Mutating a minibinder against a Clonostachys cupin protein

The target is a cupin type-1 domain-containing protein from Clonostachys.

Target sequence: MSTPLPGAVRIVSGNVLPLPAGFNEPIVKTTKDTVETLPTYGGQYRRAFIGKHAFPATNDGEHIADTDPDVPVVNPGGVRIYYLDLSPGFVSPMHRTTSVDYLTVQKGKPILVTPNGPFNVVDGKADYTETIETVCNEGETVVQRGQFHAWKNDTEEWIRILVVAIEAQTQEVKVGDETKRLEEIWL

Starting binder sequence: SFPDYFDKKHLKEIAELFPGAFKIFSDALEKLEKRGKSTNEVKSAYLHGLFETPEKELKKRIKAILAQ

This is the structural model for those sequences.
């Protein structure tokens, strides 16, 4: 059993409020902390909370919580930022979220798996027969625009990805004469 | 190929590790099946929870699905 990656280092630099008496600018405080990863209830990968904001964001105070018990990927009206750690051999379900996601590979070589060609989902089953695998190297950026995907780690090392998930308008598409919303689904 | 997260062995493992989440999921499936309704939304919520959400959020989402 491989050892999970250490907690993520997070540096937060912000303004201490209220202002000290006799001064017209706030004290700047910078902290450097380790934010521990936490497993989901399935325990197959781990997440470290970095931050979240609604838009427009605020800069009130110098603290960001170390955990977020409300763990939807999408923060309503804004953004959620976290590290996602994938265990050796991990393969996620094929799924989509309604967010636009900006991901940067911090460690390892995750594989982005997407359907090859057009397909249908009927009774919770997709009928594509092939997928495309895209290796994402350390330092590379992945932008996900509400597409079906799975993440795969076919290596013997833990992978770490920085995820910035931004609430997006749900896409609407035409299926014949009907409108379908491309909502969140896990297959 | 992908794991079958609804096969008997996988479900048994999760039931042993996370019996609360499994009970909520299995009760919801049984209720929907008795009403002749699709179970796909509950299955989707379960998979989402397995990888990304805590048990509390799974409970909330399944309750909302059942109230439809």
């Amino acid at each position: 059993m491989s050892t999970p990656l250490p907690g993520a280092v997070r540096i937060v630099s912000g303004n201490v409020l209220p202002l000290p008496a006799g001064f017209n600018e706030p004290i700047v405080k910078t902290t450097k902390d380790t934010v521990e990863t936490l497993p989901t209830y399935g325990g197959q990968y781990r997440r470290a909370f970095i931050g979240k904001h609604a838009f427009p964001a605020t800069n009130d105070g110098e603290h960001i919580a170390d955990t977020d018990p409300d763990v939807p990927v999408v923060n309503p009206g804004g953004v959620r930022i976290y590290y996602l750690d994938l265990s050796p051999g991990f393969v996620s379900p094929m799924h989509r979220t309604t967010s636009v996601d900006y991901l940067t590979v911090q460690k390892g070589k995750p594989i982005l798996v997407t359907p090859n060609g057009p397909f249908n989902v009927v009774d919770g089953k997709a009928d594509y027969t092939e997928t495309i695998e895209t290796v994402c190297n350390e330092g590379e950026t992945v932008v996900q625009r509400g597409q079906f995907h799975a993440w795969k780690n076919d290596t013997e090392e833990w992978i770490r990805i920085l995820v910035v998930a931004i609430e997006a308008q749900t896409q609407e598409v035409k299926v014949g004469d009907e409108t379908k919303r491309l909502e969140e689904i896990w297959l | 190929s992908f794991p079958d997260y609804f096969d008997k062995k996988h479900l048994k493992e999760i039931a042993e590790l996370f019996p609360g989440a499994f009970k909520i999921f299995s009760d919801a499936l049984e209720k929907l099946e008795k009403r002749g309704k699709s179970t796909n939304e509950v299955k989707s919520a379960y998979l989402h929870g397995l990888f990304e959400t805590p048990e509390k959020e799974l409970k909330k989402r399944i309750k909302a699905i059942l109230a439809q």

All structures and outcomes here are computed predictions, not measurements from an assay.

The first variant changes binder phenylalanine 18 to threonine and phenylalanine 51 to asparagine. Phe18, in a loop, rests against target Tyr41, while Phe51, in helix 3, sits among target Tyr45, Phe90, Pro93 and Trp186. Predicted binding goes down sharply, and the binder has no reliable placement. Removing aromatic rings from a largely nonpolar surface is a likely cause, though either mutation could be responsible. The starting design remains the parent sequence, on which new mutations are made.

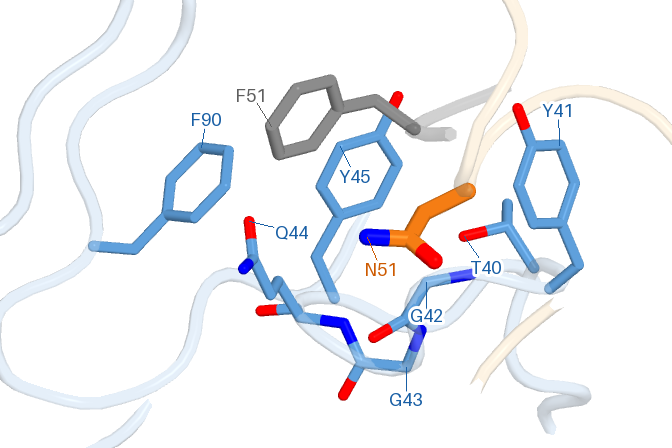
Phenylalanine 51 to asparagine, laid onto the earlier pose near target Tyr41, Tyr45 and Phe90, with the old side chain gray, the new one orange and target residues blue. Throughout, dashed lines are the polar contacts of just the one model drawn; the description keeps to bonds found in a majority of the models.

Next, binder histidine 10 becomes glutamine and leucine 50 becomes valine. His10, in helix 1, grazes target Gln44. Leu50, in helix 3, lies against target Tyr41 and Gly42, and its backbone hydrogen bonds to Thr40 and Gly42. This variant is predicted to bind worse and is dropped. Its pose is uncertain, but valine's shorter reach and poorer fit to helices may contribute.

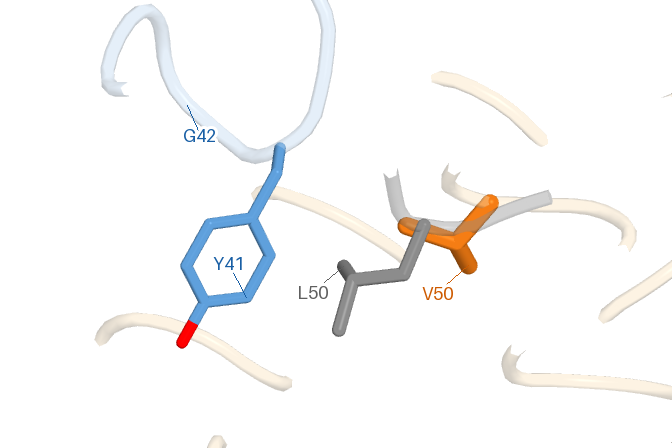
Leucine 50 to valine, beside target Tyr41 and Gly42.

Isoleucine 14 to histidine alters a binder position in helix 1 that has no steady contact with the target. In the computational screen, this mutation is predicted to strengthen binding, and it joins the parent sequence. His14 lies against target Tyr41 and hydrogen bonds to it. Histidine probably suits tyrosine because both combine a flat ring with a polar group.

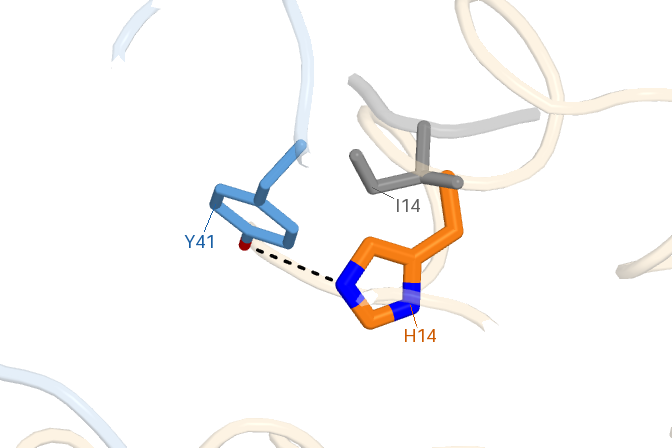
Isoleucine 14 to histidine, beside target Tyr41.

Two changes are made to binder helix 3: leucine 47 to tyrosine and glutamate 52 to histidine. Leu47 touches target Pro93 and Trp186, while Glu52 touches target Val73 and Trp186 and sits near the like-charged Glu184. The outcome for predicted binding is a steep decline, with no dependable pose, and neither mutation is kept. Tyrosine may be too bulky here, or losing glutamate may cost more than any relief from repulsion gains.

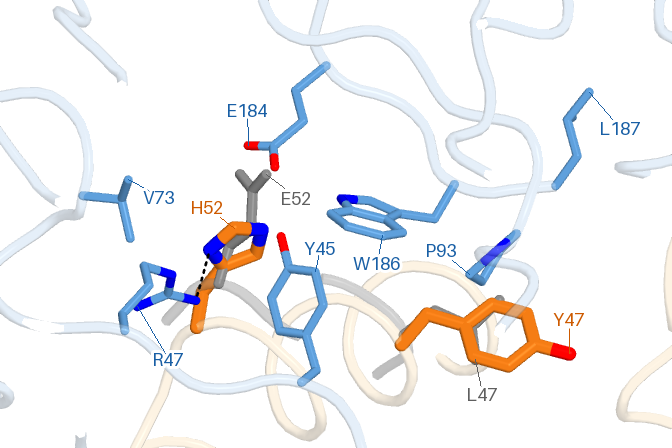
Leucine 47 to tyrosine and glutamate 52 to histidine, near target Val73, Pro93, Glu184 and Trp186.

Phenylalanine 51 to valine comes paired with lysine 56 to arginine. Binder Phe51 contacts target Tyr41, Tyr45, Phe90, Pro93 and Trp186, whereas Lys56, in helix 4, only brushes target Asp70. Predicted binding stays about level, so the parent sequence stands. Val51 keeps most of the ring's neighbors but misses Phe90, and Arg56 forms a salt bridge with Asp70. A packing loss and an electrostatic gain may be cancelling out.

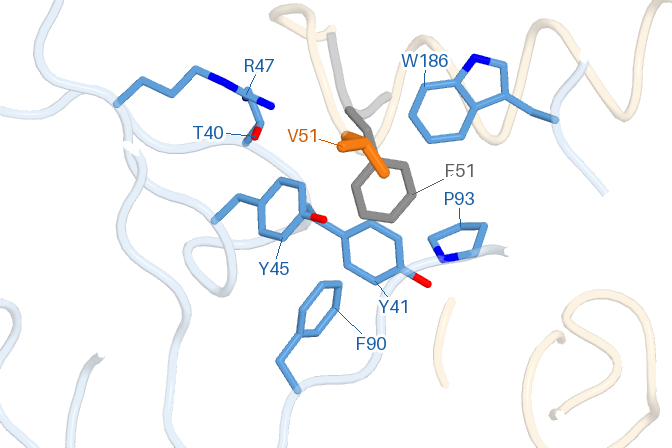
Phenylalanine 51 to valine, among target Tyr41, Tyr45, Phe90, Pro93 and Trp186.

Another pairing changes binder histidine 10 to tyrosine and phenylalanine 51 to arginine. His10 now skims target Tyr41, and Phe51 occupies the target's aromatic pocket. This variant is expected to bind far worse and is discarded. It cannot be placed with confidence. Burying a charge among nonpolar rings is a plausible cause, although Tyr10 may share the blame.

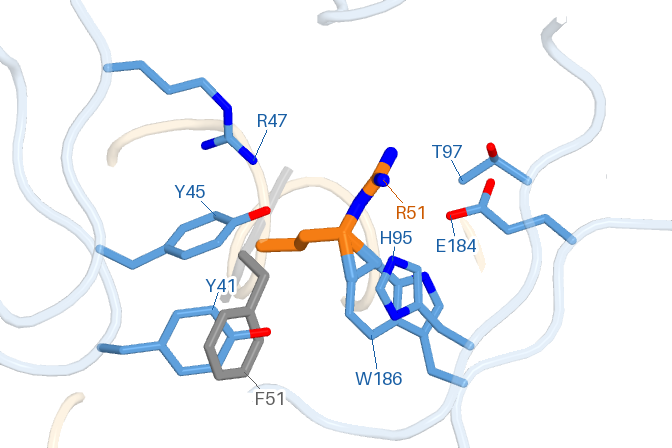
Phenylalanine 51 to arginine, near target Tyr41, Tyr45, Arg47 and Trp186.

Asparagine 40 to serine shortens a side chain in binder helix 3 that touches target Asp123 and Gly124. The screen predicts stronger binding, and the mutation is carried forward. Ser40 hydrogen bonds to Asp123, as does binder Ser38, and binder Glu52 gains a backbone hydrogen bond with target Val73. The smaller residue may let this stretch settle closer, offering hydroxyl groups to the carboxylate.

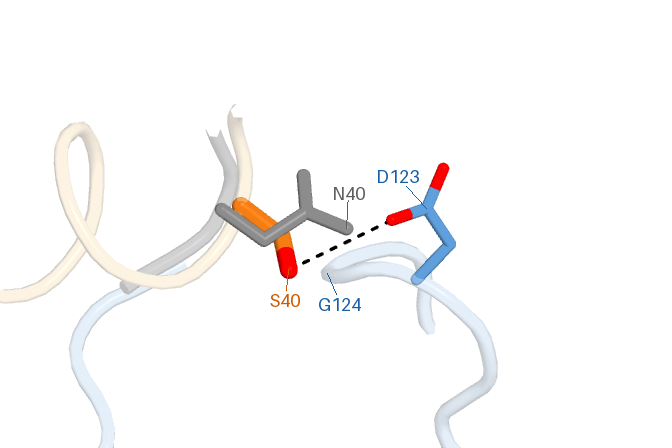
Asparagine 40 to serine, beside target Asp123 and Gly124.

A change is made to binder helix 1: leucine 17 to histidine, where the leucine touches target Gly42. The result is essentially no change in predicted binding, and leucine stays. His17 finds no lasting partner on the target, which suggests that the Gly42 contact contributes little.

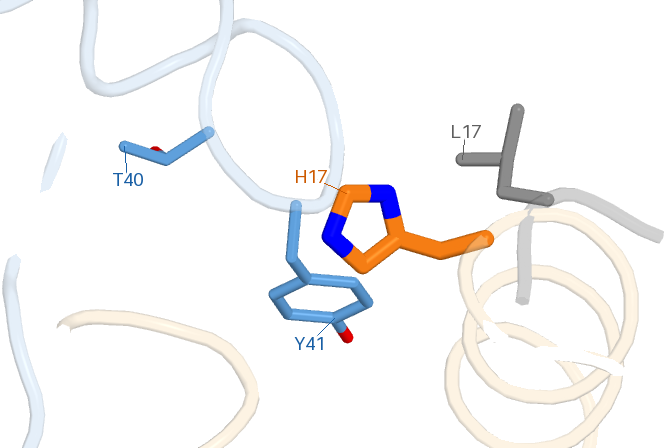
Leucine 17 to histidine, near target Thr40 and Tyr41, with the old binder laid onto the new pose.

Binder proline 3 to aspartate is tried with threonine 53 to tryptophan. Pro3, in the opening loop, rests on target Val91, and Thr53, at the end of helix 3, just reaches target Pro72. Predicted binding falls a long way, and the pair is dropped. The binder shifts: Asp3 makes no steady contact, binder Phe2 leaves target Met94 and Ala150, and Trp53 meets target Tyr41 through packing and a backbone hydrogen bond. Binder Asp4 also gains a salt bridge with target Lys125, but the new contacts apparently cannot replace the old arrangement.

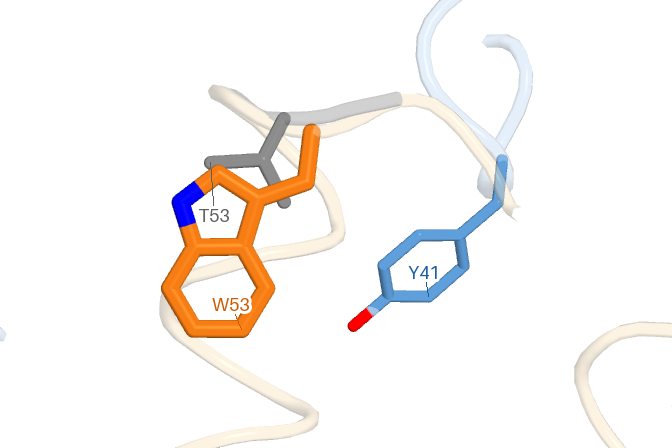
Threonine 53 to tryptophan, beside target Tyr41, with the old binder laid onto the new pose.

Two binder loops change together, with phenylalanine 2 to leucine and proline 54 to serine. Phe2 covers target Val91, Met94 and Ala150, and Pro54 touches target Asp70. This variant is predicted to bind better and becomes the parent sequence. Leu2 retains Met94 and Ala150, while Ser54 hydrogen bonds to Asp70. Elsewhere, binder Arg61 forms a salt bridge with target Glu184, and binder Ser40 loses its hydrogen bond. A hydroxyl plausibly suits aspartate better than proline's ring does, but the credit cannot be divided between the mutations.

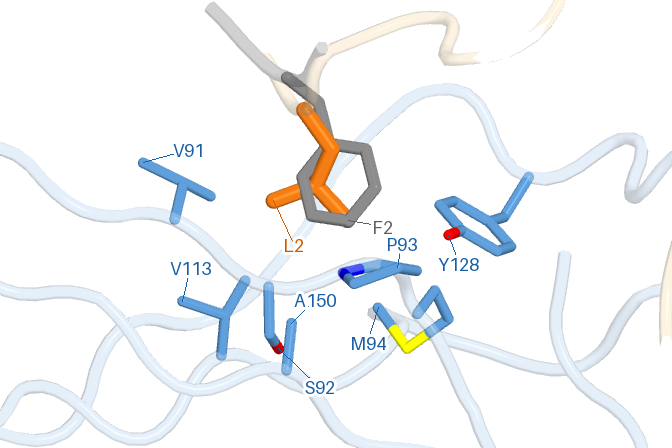
Phenylalanine 2 to leucine, near target Val91, Pro93, Met94 and Ala150.

Leucine 47 to proline is combined with serine 54 to aspartate. Binder Leu47 nestles against target Pro93, Trp186 and Leu187, and Ser54 bonds to target Asp70. In the screen, the pair is predicted to weaken binding greatly, leaving no trustworthy pose, and it is set aside. Both mutations are suspects: proline tends to break helices, and aspartate would face another negative charge.

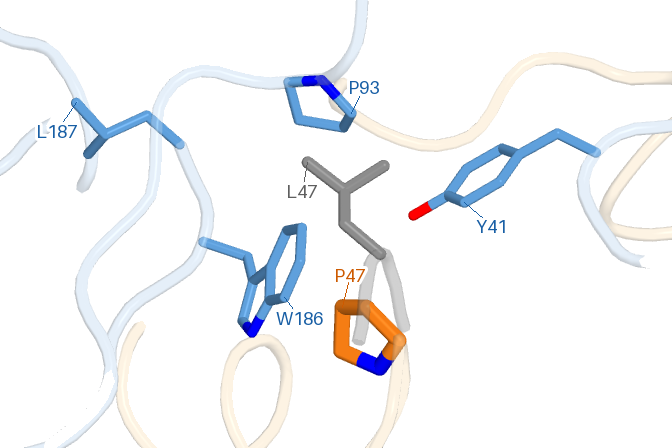
Leucine 47 to proline, near target Pro93, Trp186 and Leu187.

The binder next takes histidine 14 to leucine, replacing the ring that touches and hydrogen bonds to target Tyr41. The computed outcome is a decline in binding, so histidine stays. Leu14 still touches Tyr41 but cannot hydrogen bond through its side chain, suggesting that the polar interaction matters.

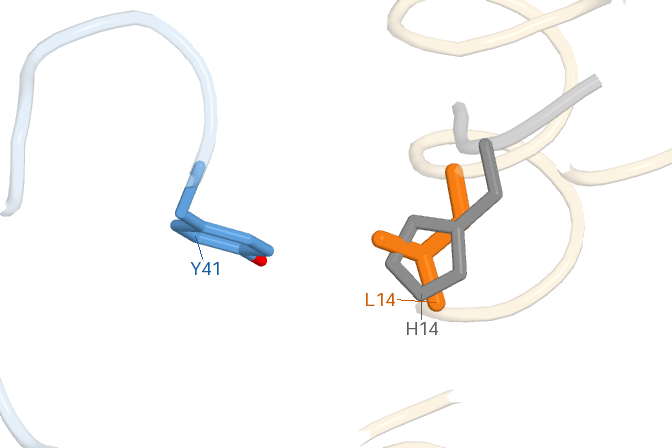
Histidine 14 to leucine, beside target Tyr41.

Leucine 47 to proline appears again, now with phenylalanine 51 to leucine. These residues sit a turn apart on binder helix 3 and share target Pro93 and Trp186. Predicted binding drops steeply, no clear pose emerges, and the parent sequence is unchanged. The similar results of both proline variants point to a disrupted helix, though proline is not tested alone and Leu51 may also cost packing.

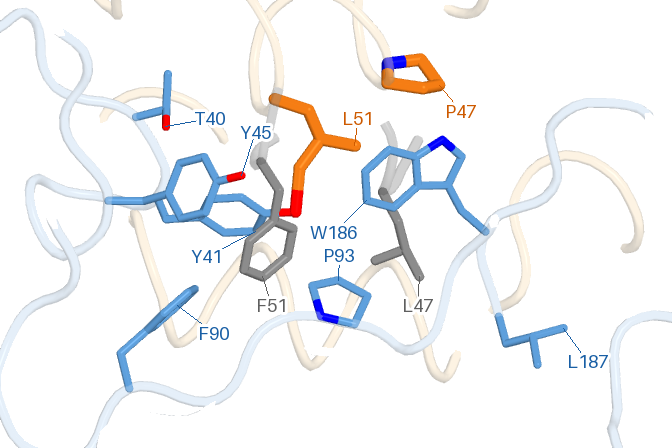
Leucine 47 to proline and phenylalanine 51 to leucine, among target Tyr45, Phe90, Pro93 and Trp186.

Leucine 2 to valine trims the binder loop residue that touches target Met94 and Ala150. The valine variant is predicted to bind better and becomes the parent sequence. Val2 gives up those partners and rests on target Pro93. A compact side chain may seat the loop more comfortably, but the contacts alone do not explain the gain.

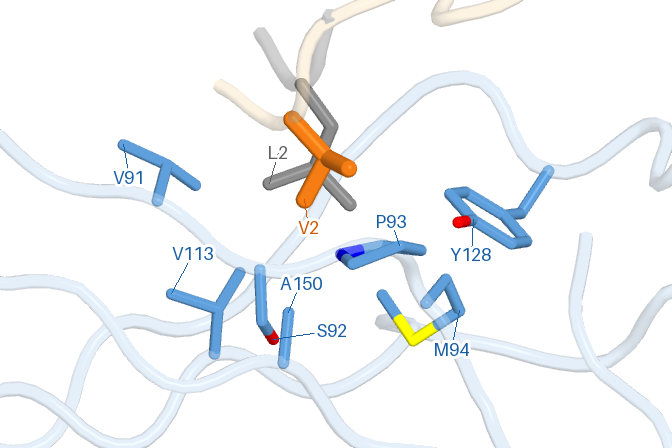
Leucine 2 to valine, near target Pro93, Met94 and Ala150.

Phenylalanine 51 to isoleucine changes only the binder residue in the target's aromatic pocket. The screen predicts weaker binding, and phenylalanine is retained. Like valine before it, Ile51 contacts target Tyr41, Tyr45, Pro93 and Trp186 but not Phe90. The longer, flat ring probably fills the pocket better, which fits the idea that Arg56 compensated in the earlier Val51 variant.

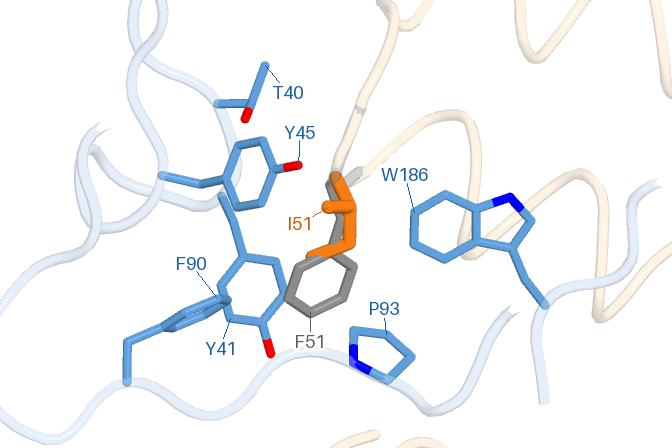
Phenylalanine 51 to isoleucine, among target Tyr41, Tyr45, Phe90, Pro93 and Trp186.

A change is made in binder helix 4: glutamate 57 to histidine, at a position leaning on target Pro72. Modelled binding comes out about the same, and the mutation is not kept. His57 also leans on Pro72, so this contact seems not to need a negative charge. Meanwhile, target Glu184 trades its salt bridge with binder Arg61 for a hydrogen bond with binder His48.

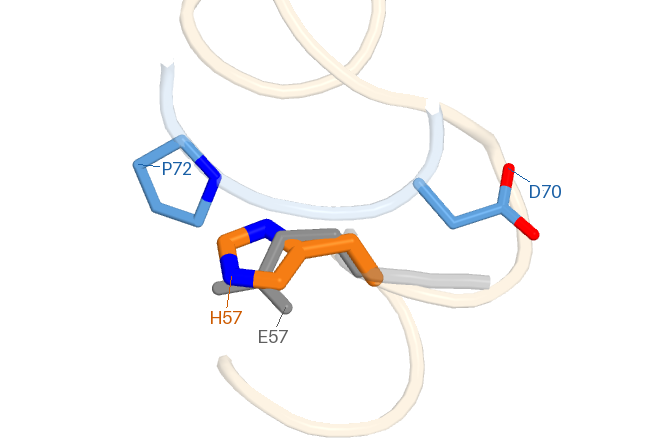
Glutamate 57 to histidine, beside target Asp70 and Pro72.

Tyrosine 5 to methionine alters the binder's opening loop, where Tyr5 touches target Tyr41 and Pro93 and hydrogen bonds to the backbone of Val91. Predicted binding goes down, so tyrosine stays. Met5 preserves the packing but loses the hydrogen bond, and binder Leu47 slips off target Pro93 and Leu187. Tyrosine likely both anchors the loop and supports the packing nearby.

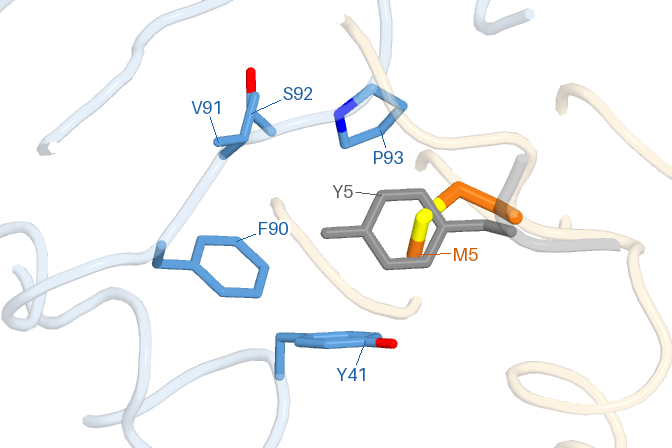
Tyrosine 5 to methionine, near target Tyr41, Val91 and Pro93.

Histidine 14 to methionine revisits the binder's hydrogen bond to target Tyr41. This variant is expected to bind worse and is dropped. Met14 touches Tyr41 without bonding to it, and a new hydrogen bond from binder Glu13 to that tyrosine apparently does not make up the difference. Isoleucine, leucine and methionine all trail histidine, consistent with a preference for its polar ring.

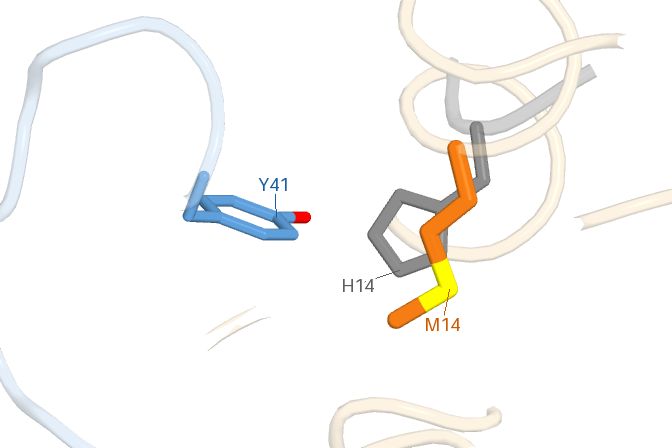
Histidine 14 to methionine, beside target Tyr41.

The best design carries phenylalanine 2 to valine, isoleucine 14 to histidine, asparagine 40 to serine and proline 54 to serine. It is predicted to bind far better than the start, with a confidently modelled interface.

Final binder sequence: SVPDYFDKKHLKEHAELFPGAFKIFSDALEKLEKRGKSTSEVKSAYLHGLFETSEKELKKRIKAILAQ

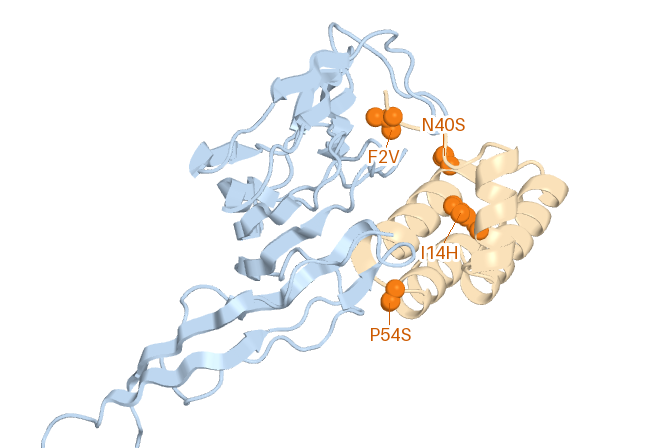
The whole final complex, with the target pale blue, the binder pale orange and side chains that differ from the start as orange spheres.

For this target, the predictions favor a nonpolar center presented by an intact helix 3. Binder Phe51 fills the pocket formed by target Tyr41, Tyr45, Phe90, Pro93 and Trp186, with binder Leu47 alongside. Around that center, they favor rings that both pack and hydrogen bond: binder His14 against target Tyr41, and binder Tyr5 reaching the backbone of target Val91.

At the edges, small side chains fare well in the models: valine at binder position 2 beside target Pro93, serine at 40 beside target Asp123, and probably serine at 54 beside target Asp70, though that mutation is not tested alone. Binder positions 17 and 57 accept histidine with little predicted effect.

The predictions argue against replacing the rings at binder positions 5, 14 and 51 with aliphatic side chains. With less certainty, since the evidence comes from paired mutations, they also disfavor polar or charged residues at 51, proline or tyrosine at 47, valine at 50, tryptophan at 53, and aspartate at 3 or 54.